Sequence edits to an antibody Fv against a DUF4440 domain-containing protein

The target is a DUF4440 domain-containing protein from Gammaproteobacteria.

Target sequence: MDILIEQEVALHQPDVRHNKQEVARLVHPSFREVGKSGRSFDFDTIMEMMAEEKTSLGHIHSQDFEIIPLEPSTHLLLYRTAWIDKLGTKAHFTKRSSIWSFNGENWQLKYHQGTPCEEFELVT

Starting Fv, numbered sequentially along each chain: VH: QVQLVESGGGVVQPGRSLRLSCAASGFTVRNYDMHWVRQAPGKGLEWVALIVGNGDSTYYADSVKGRFTISRDNSKNTVYLQVNTLRAEDTALYYCARFPQPPWLTQPNLNDYWGQGTLVTVSS VL: QSVLTQPPSVSAAPGQMVTISCSGSSSLIGGNDISWYQHLPGTAPKLLIYDDKLQASGIPDRFSGSKSGTSVTLGITGLQTGDEADYYCGTLDISTNKTVFGGGTKLTVL

Predicted starting complex, target first:
Amino acid sequence: MDILIEQEVALHQPDVRHNKQEVARLVHPSFREVGKSGRSFDFDTIMEMMAEEKTSLGHIHSQDFEIIPLEPSTHLLLYRTAWIDKLGTKAHFTKRSSIWSFNGENWQLKYHQGTPCEEFELVT
Amino acid sequence: QVQLVESGGGVVQPGRSLRLSCAASGFTVRNYDMHWVRQAPGKGLEWVALIVGNGDSTYYADSVKGRFTISRDNSKNTVYLQVNTLRAEDTALYYCARFPQPPWLTQPNLNDYWGQGTLVTVSS
Amino acid sequence: QSVLTQPPSVSAAPGQMVTISCSGSSSLIGGNDISWYQHLPGTAPKLLIYDDKLQASGIPDRFSGSKSGTSVTLGITGLQTGDEADYYCGTLDISTNKTVFGGGTKLTVL
């Protein structure tokens, strides 16, 4: 299911994150996320926070995608990320879990959570 | 852009009360963890209280628990600290702050925001 | 209670390098991301480093952070007289939902 990977990676891109129409297309209105501190975040909060993000010269690197079908219309996406800042510093190594749900037309992100992990070798 | 402005400090006798205010602009305060941090003369920063974003849970430093109450008025985009039963050791410059507490889905390129502080002097 | 320990002071000459340490329990340091703050006299504190080693927006490259075991370190290279300030490490302890600051380190530029 390359479309789920493509959509997940699209949500990492600044131009998508600042586009409320694109976020609303990709993210389910019932979306939930548990953040680094254990706080829960919902759709409205993510929309407001993404719109308020400052431009950054860094980027998220992602790799090791695995798609696990839970039901025909519900898939678990697992992968790993690192943040690469403008200086090339690698940080924020994270294992990520996303649940994507098919709404009859499109796949939408319904859940996201990260867990800090040990540094891993980045592949190109 | 983002601004935090504290007010309500002053000179008071021990055992009295004050209400500190933190007016926020440039972001929706309801969505973020909001903190009070104080600095007593000649001392370091001491965290005082937290009200969580997207919820009403509150947390306090042991030194103020039972005497201080943090609250938020979302319609005024303002955070409060009710400081009761004041003691000499509560004399400090009180800062309102938003620390970086992002959801995993947002970029880690976050800033902290602090106000200028409001001075509370407890003297007999 | 959770404690972060810093040296009370450090000093170095302009142009030199200094490091400031911050230590705590393995659960506090290993279980949470550590931030570094600069506090200049008469101003609000300012974030320098978050998530152990990421620079905050607008911070010069000469500020760096690292984590090892039960300790994190702030490094400042090319020291300038304007760097004379108090420096704090801090973290949200996710096990208690309380924020912890170190005691602070006064940097003197001689």

All structures and binding outcomes here are computed, and none has been tested by experiment.

Trial 1. Heavy-chain Tyr32 to Arg is paired with heavy-chain Asp33 to Gly. In CDR-H1, the tyrosine rests on target Met49 and hydrogen-bonds to Glu52, while the aspartate forms a salt bridge with target Arg39. The model suggests that the pair leaves affinity about where it was, so the starting design remains the current lead. The arginine keeps the Met49 contact and forms salt bridges with target Glu48 and Glu52, whereas the glycine only grazes Arg39. One electrostatic gain may offset the other loss.

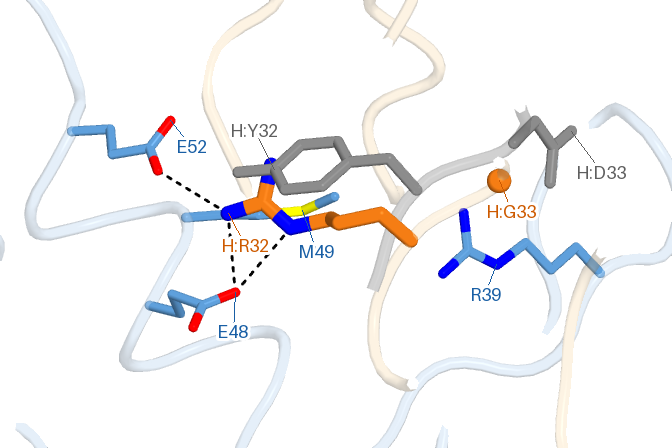
Heavy-chain Tyr32 to Arg and Asp33 to Gly near target Arg39, Glu48, Met49 and Glu52, with old side chains gray, new ones orange and target residues blue. Dashes in these pictures mark polar contacts in a single prediction; some don't hold up in repeat predictions, and the text doesn't count them.

Trial 2. The edit is heavy-chain Pro103 to Ile, replacing a CDR-H3 residue that lies against target Phe41, Ile46 and Met49. Once it is introduced, the binder is predicted to be neither appreciably tighter nor weaker, and the lead stands. Isoleucine retains only Met49, which heavy-chain Asn31 now also touches. The contacts do not explain why the reduced packing costs so little.

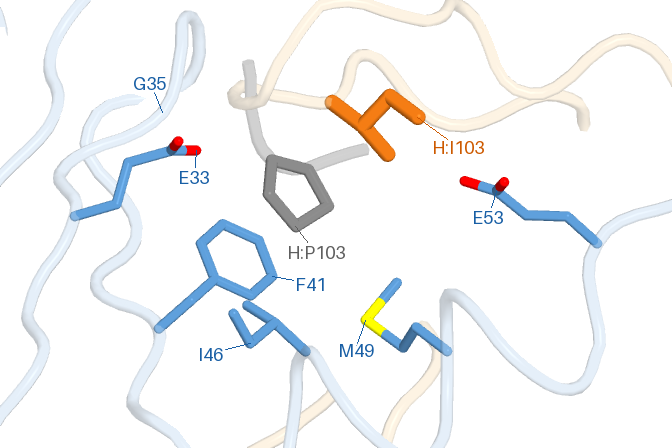
Heavy-chain Pro103 to Ile near target Phe41, Ile46 and Met49.

Trial 3. Heavy-chain Trp104 to Tyr accompanies heavy-chain Leu105 to Pro. The tryptophan covers a broad target surface including Glu33, Lys36, His92 and Pro116, and hydrogen-bonds to the Gly114 backbone. The leucine sits among target Phe31, Met50, Leu109 and His112. Under this variant, the modelled interaction is essentially unaffected, and neither edit is kept. The tyrosine takes over the leucine's contacts with target Met50, Leu109 and His112 and hydrogen-bonds to Glu8, while the proline meets target His12. Refilling that largely hydrophobic pocket may preserve the interface.

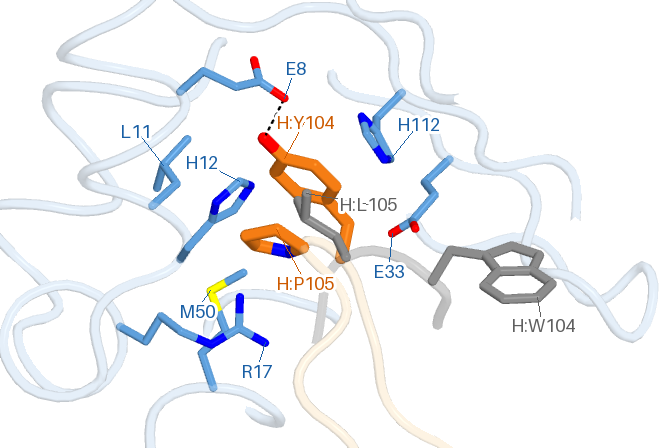
Heavy-chain Trp104 to Tyr and Leu105 to Pro, with the old binder laid onto the new pose, near target Glu8, His12, Met50 and His112.

Trial 4. Light-chain Ile94 to Val shortens a CDR-L3 side chain that touches target Ser37. The binding outlook is likely neutral, and the lead is unchanged. Valine makes no lasting target contact, which suggests that isoleucine's touch on this small polar residue contributes little.

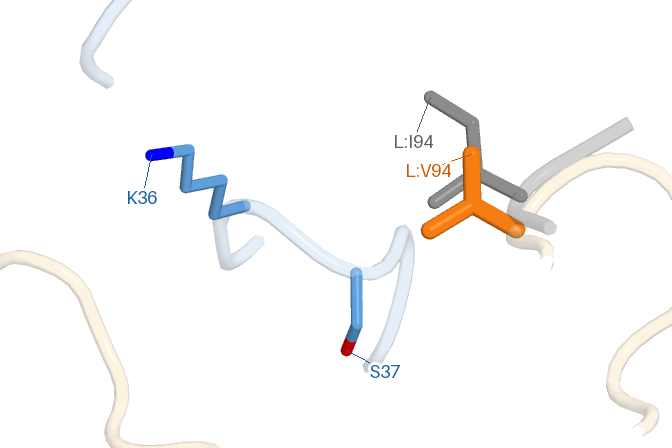
Light-chain Ile94 to Val near target Lys36 and Ser37.

Trial 5. Heavy-chain Thr106 to Pro is combined with light-chain Ile94 to Pro. The CDR-H3 threonine only skims target Arg17, Met49 and Glu53, and the isoleucine touches target Ser37. Relative to the current lead, predicted binding deteriorates sharply, and the pair is discarded. The pose shifts: heavy-chain Pro106 lies against target Trp83 and His92, heavy-chain Pro103 leaves target Phe41, and light-chain Pro94 has no stable partner. Proline restricts the backbone and could distort either loop, so the loss cannot be assigned to one edit.

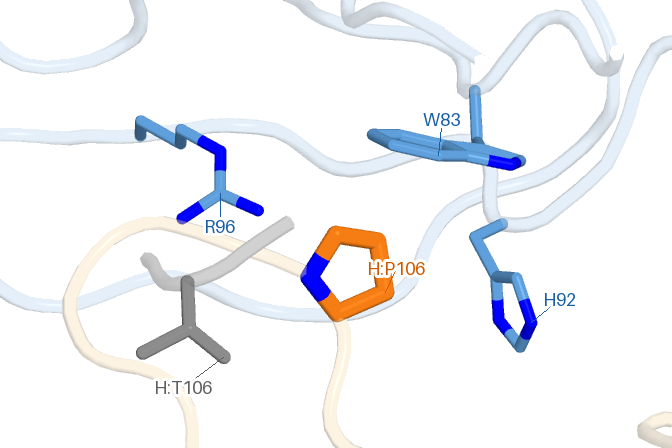
Heavy-chain Thr106 to Pro, with the old binder laid onto the new pose, near target Trp83, His92 and Arg96.

Trial 6. Light-chain Gln55 to Tyr alters a CDR-L2 residue that scarcely reaches target Leu87. When tyrosine is put into the binder, expected affinity holds, and the lead stays. The ring finds no consistent partner, although light-chain Tyr50 and Asp51 now meet target His92. The position seems too peripheral for extra bulk to matter.

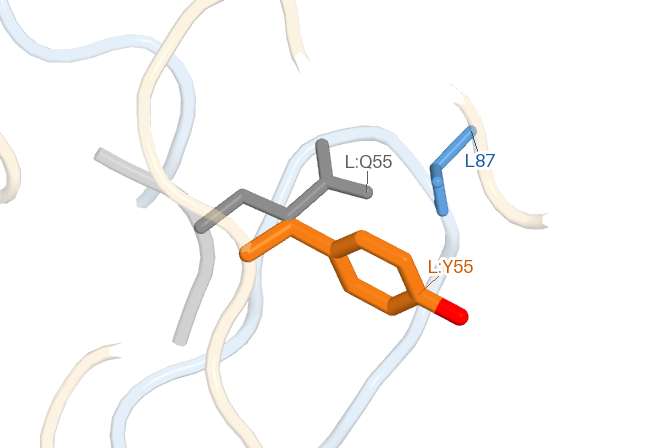
Light-chain Gln55 to Tyr near target Leu87.

Trial 7. Light-chain Gln55 to Arg replaces the same glutamine at the fringe of target Leu87. The model suggests that affinity remains much as before, and the edit is not retained. Arginine lies against Leu87 and forms a salt bridge with target Asp85, but heavy-chain Gln101 loses its hydrogen bond to target Ser37. An ion pair at the rim competes with water and may bring little net benefit.

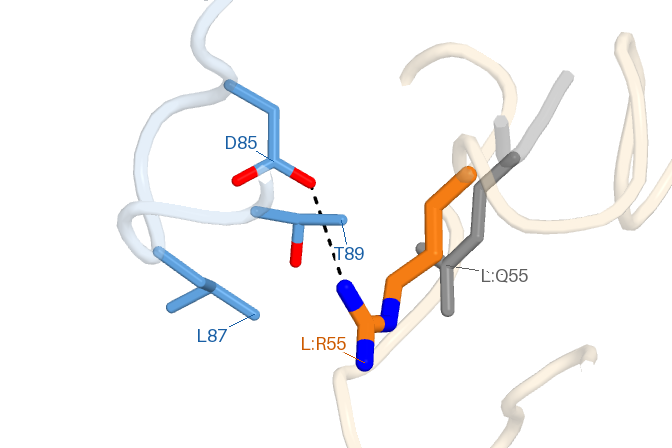
Light-chain Gln55 to Arg near target Asp85, Leu87 and Thr89.

Trial 8. Heavy-chain Pro100 to Arg changes a CDR-H3 residue with no persistent target contact. Once it is introduced, the Fv is predicted to become a tighter binder, and this design becomes the current lead. The arginine has no persistent contact either. Elsewhere, heavy-chain Thr28 gains hydrogen bonds to target Glu48 and heavy-chain Arg98 forms a salt bridge with target Glu52, while light-chain Lys53 and Leu54 lose some contacts. The benefit is probably indirect, through a freer loop or added positive charge facing an acidic helix.

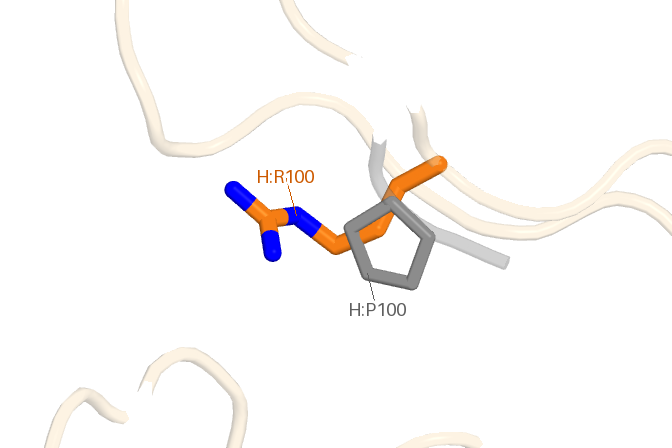
Heavy-chain Pro100 to Arg, with no target residue close enough to be drawn.

Trial 9. Light-chain Lys53 to Arg is made with light-chain Asn97 to Leu. The CDR-L2 lysine now only brushes target Lys90 and Ala91, and the CDR-L3 asparagine hydrogen-bonds to target Arg39. Under this variant, the predicted interaction is largely unaffected, and the lead keeps Arg100 as its only edit. The new arginine hydrogen-bonds to the target Lys90 backbone, but leucine's nonpolar side chain cannot replace the bond to Arg39. The gain and loss plausibly cancel.

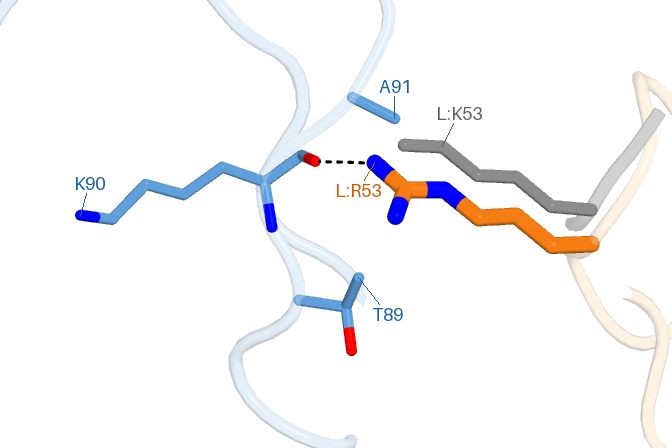
Light-chain Lys53 to Arg near target Thr89, Lys90 and Ala91.

Trial 10. Light-chain Leu54 to Ser is paired with light-chain Asn97 to Glu. The leucine rests on target Ala91, and the asparagine bonds to target Arg39. The binding outlook for the pair is likely neutral, so the lead is retained. Glutamate forms a salt bridge with Arg39, while serine gives up Ala91 and just reaches target His92. Better charge pairing may compensate for lost packing, or both positions may matter little.

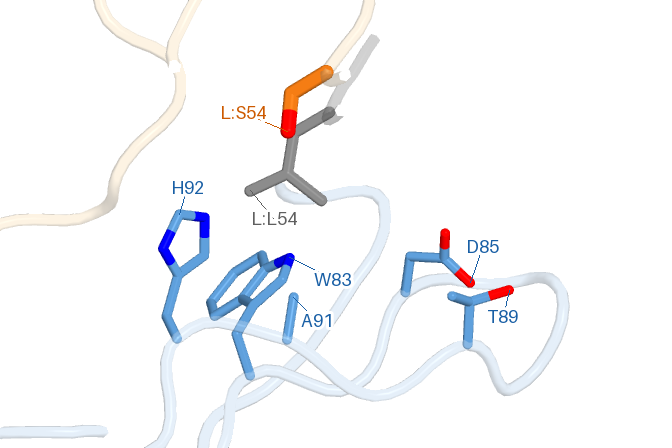
Light-chain Leu54 to Ser near target Trp83, Ala91 and His92.

Trial 11. Heavy-chain Asn109 to Glu replaces a CDR-H3 residue lying against target Leu57. Compared with the current lead, computed binding is about the same, and the edit is set aside. Glutamate holds no target contact, and heavy-chain Thr28 moves its hydrogen bonds from target Glu48 to Glu52. The Leu57 contact appears dispensable in this design.

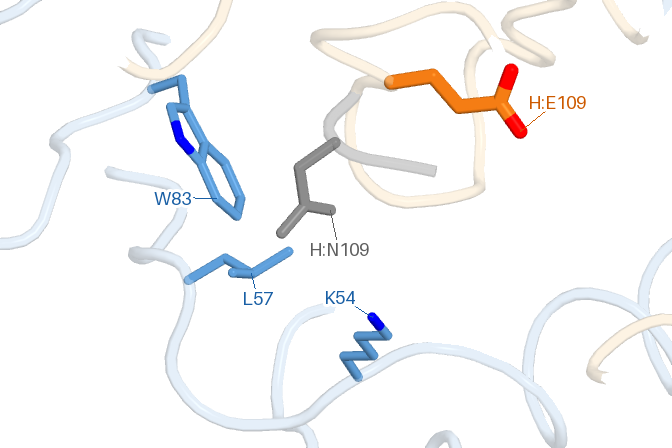
Heavy-chain Asn109 to Glu near target Lys54, Leu57 and Trp83.

Trial 12. Heavy-chain Tyr32 to Asp accompanies light-chain Leu92 to Asp. In this lead the tyrosine hydrogen-bonds to target Glu48 and rests on Met49, while the CDR-L3 leucine hardly meets target Ser37. When both aspartates are put in, predicted affinity holds, and the lead does not change. Neither engages the target appreciably. However, heavy-chain Asn31 now bonds to target Glu48, and heavy-chain Arg100 reaches target Met49 and forms a salt bridge with Glu52. These residues seem to take over the tyrosine's role.

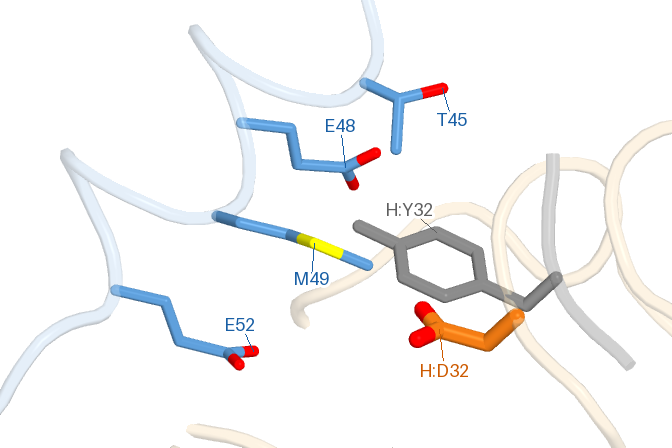
Heavy-chain Tyr32 to Asp near target Thr45, Glu48, Met49 and Glu52.

Trial 13. Heavy-chain Thr106 to Asp replaces a threonine that now sits against target Met49. The model suggests that this leaves affinity lower than before, and the edit is dropped. The pose shifts, the aspartate lies against target His92, and heavy-chain Thr28 and Tyr32 lose their hydrogen bonds to target Glu48. Proline here also ended up at His92 in a shifted pose, so threonine may help seat the loop against the Met49 helix.

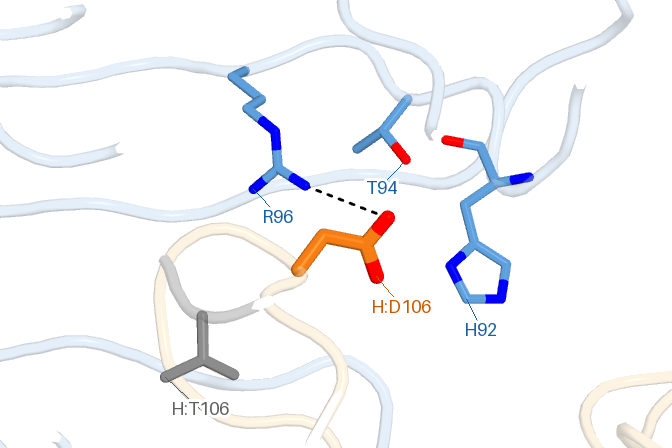
Heavy-chain Thr106 to Asp, with the old binder laid onto the new pose, near target His92, Thr94 and Arg96.

Trial 14. Heavy-chain Pro103 to Leu revisits the residue nestled against target Phe41, Ile46 and Met49. Once leucine is introduced, the Fv is predicted to bind more weakly, and the lead stands. Leucine keeps Phe41 and Met49 but loses Ile46, and the pose shifts. Since isoleucine was tolerated in the starting design with less packing, the cause may be leucine's shape or the Arg100 background rather than the lost contact.

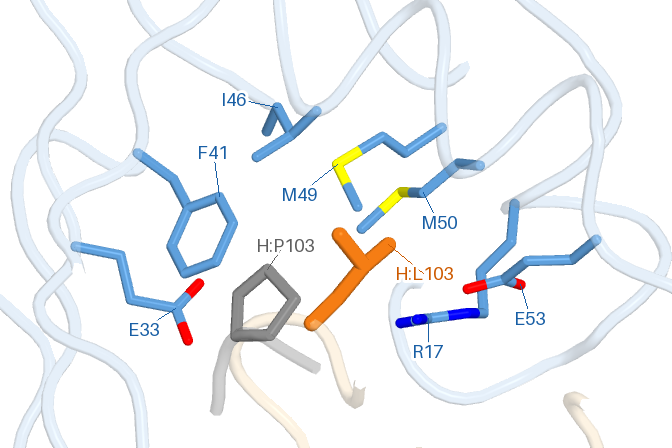
Heavy-chain Pro103 to Leu near target Phe41, Ile46 and Met49.

Trial 15. Heavy-chain Val52 to Ile is combined with heavy-chain Trp104 to His. The CDR-H2 valine lies against target Arg39, and the tryptophan spans its broad surface from target Glu33 to Pro116. Under this variant, interaction with the target is predicted to be favoured, and both edits join Arg100 in the current lead. Isoleucine stays on Arg39, while histidine only grazes target Glu33. Heavy-chain Leu110 gains contact with target Glu53, heavy-chain Asn31 with target Glu48, and light-chain Lys53 with target Thr89. A smaller ring may let the loop settle, or isoleucine may fit Arg39 better, but neither edit is tested alone.

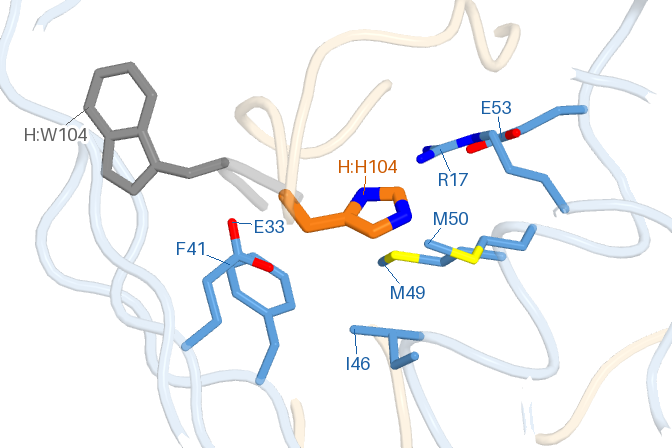
Heavy-chain Trp104 to His near target Arg17, Glu33, Phe41 and Met50.

Trial 16. Heavy-chain Asp33 to Glu lengthens the side chain that forms a salt bridge with target Arg39. The binding outlook is likely strongly negative, and the edit is rejected. Despite its unchanged charge, glutamate only skims target Ser37 and Arg39. Heavy-chain Asn31 loses its hydrogen bond to target Thr45, and heavy-chain Thr28 moves from target Glu48 to Glu52. Glycine was tolerated here alongside Arg32 in the starting design, so poor accommodation of the longer side chain may matter as well as the lost bridge.

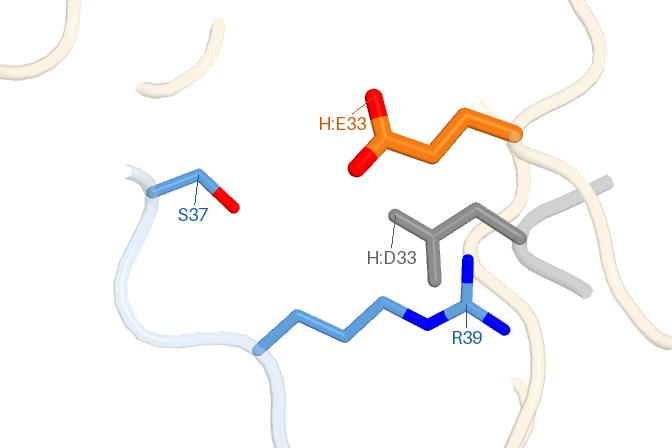
Heavy-chain Asp33 to Glu near target Ser37 and Arg39.

Trial 17. Heavy-chain Asn109 to Glu is paired with light-chain Gly30 to Asp. The asparagine touches target Leu57, and the CDR-L1 glycine has no regular partner. Relative to the current lead, predicted binding deteriorates, and neither edit is kept. Neither acid engages the target, and heavy-chain Leu110 loses target Met49 and Glu53 while heavy-chain Gln101 leaves target Phe41. Glu109 alone was neutral in an earlier lead, so the cause could be Asp30, the combined negative charge or the changed background.

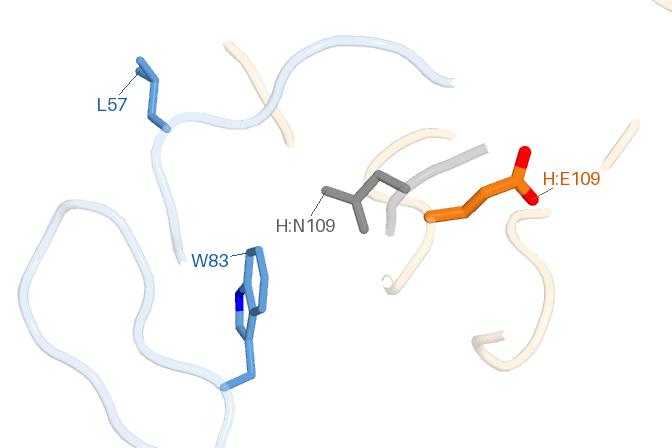
Heavy-chain Asn109 to Glu near target Leu57 and Trp83.

The best design overall comes from trial 15. It carries heavy-chain Val52 to Ile, Pro100 to Arg and Trp104 to His, and is predicted to bind better than the start, with a confidently modelled interface.

Final sequence: VH: QVQLVESGGGVVQPGRSLRLSCAASGFTVRNYDMHWVRQAPGKGLEWVALIIGNGDSTYYADSVKGRFTISRDNSKNTVYLQVNTLRAEDTALYYCARFRQPPHLTQPNLNDYWGQGTLVTVSS VL: QSVLTQPPSVSAAPGQMVTISCSGSSSLIGGNDISWYQHLPGTAPKLLIYDDKLQASGIPDRFSGSKSGTSVTLGITGLQTGDEADYYCGTLDISTNKTVFGGGTKLTVL

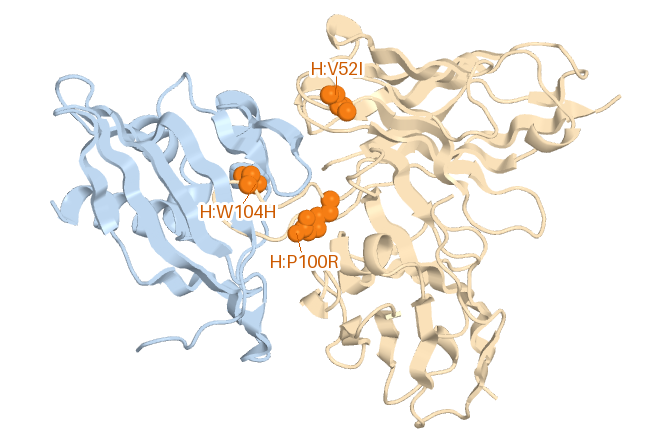
The final complex, with the target pale blue, the binder pale orange and side chains that differ from the start as orange spheres.

The predictions favour a binder that meets the target's acidic helix with hydrogen-bond donors and positive charge. Heavy-chain Thr28, Asn31 and Tyr32 bond to target Glu48, and heavy-chain Arg98 and Tyr113 to target Glu52, with Arg at heavy-chain position 100 apparently helping indirectly. Target Arg39 is best served by a short acid at heavy-chain position 33, supported by a branched hydrophobic side chain at heavy-chain position 52. The pocket formed by target Phe31, Met50, Leu109 and His112 stays filled by a largely nonpolar side chain, here heavy-chain Leu105. Heavy-chain position 104 needs no large ring, at least alongside Ile52.

The light chain adds Asp33 against target Lys36, and Asp51, Lys53 and Leu54 around target Trp83 to His92, but none of the light-chain edits tried brings a predicted gain. The models argue against Glu at heavy-chain position 33, Leu at 103 and Asp at 106. They also disfavour pairing heavy-chain Pro106 with light-chain Pro94, or heavy-chain Glu109 with light-chain Asp30. Overall, they appear to reward well-seated heavy-chain loops more than additional contacts at the rim.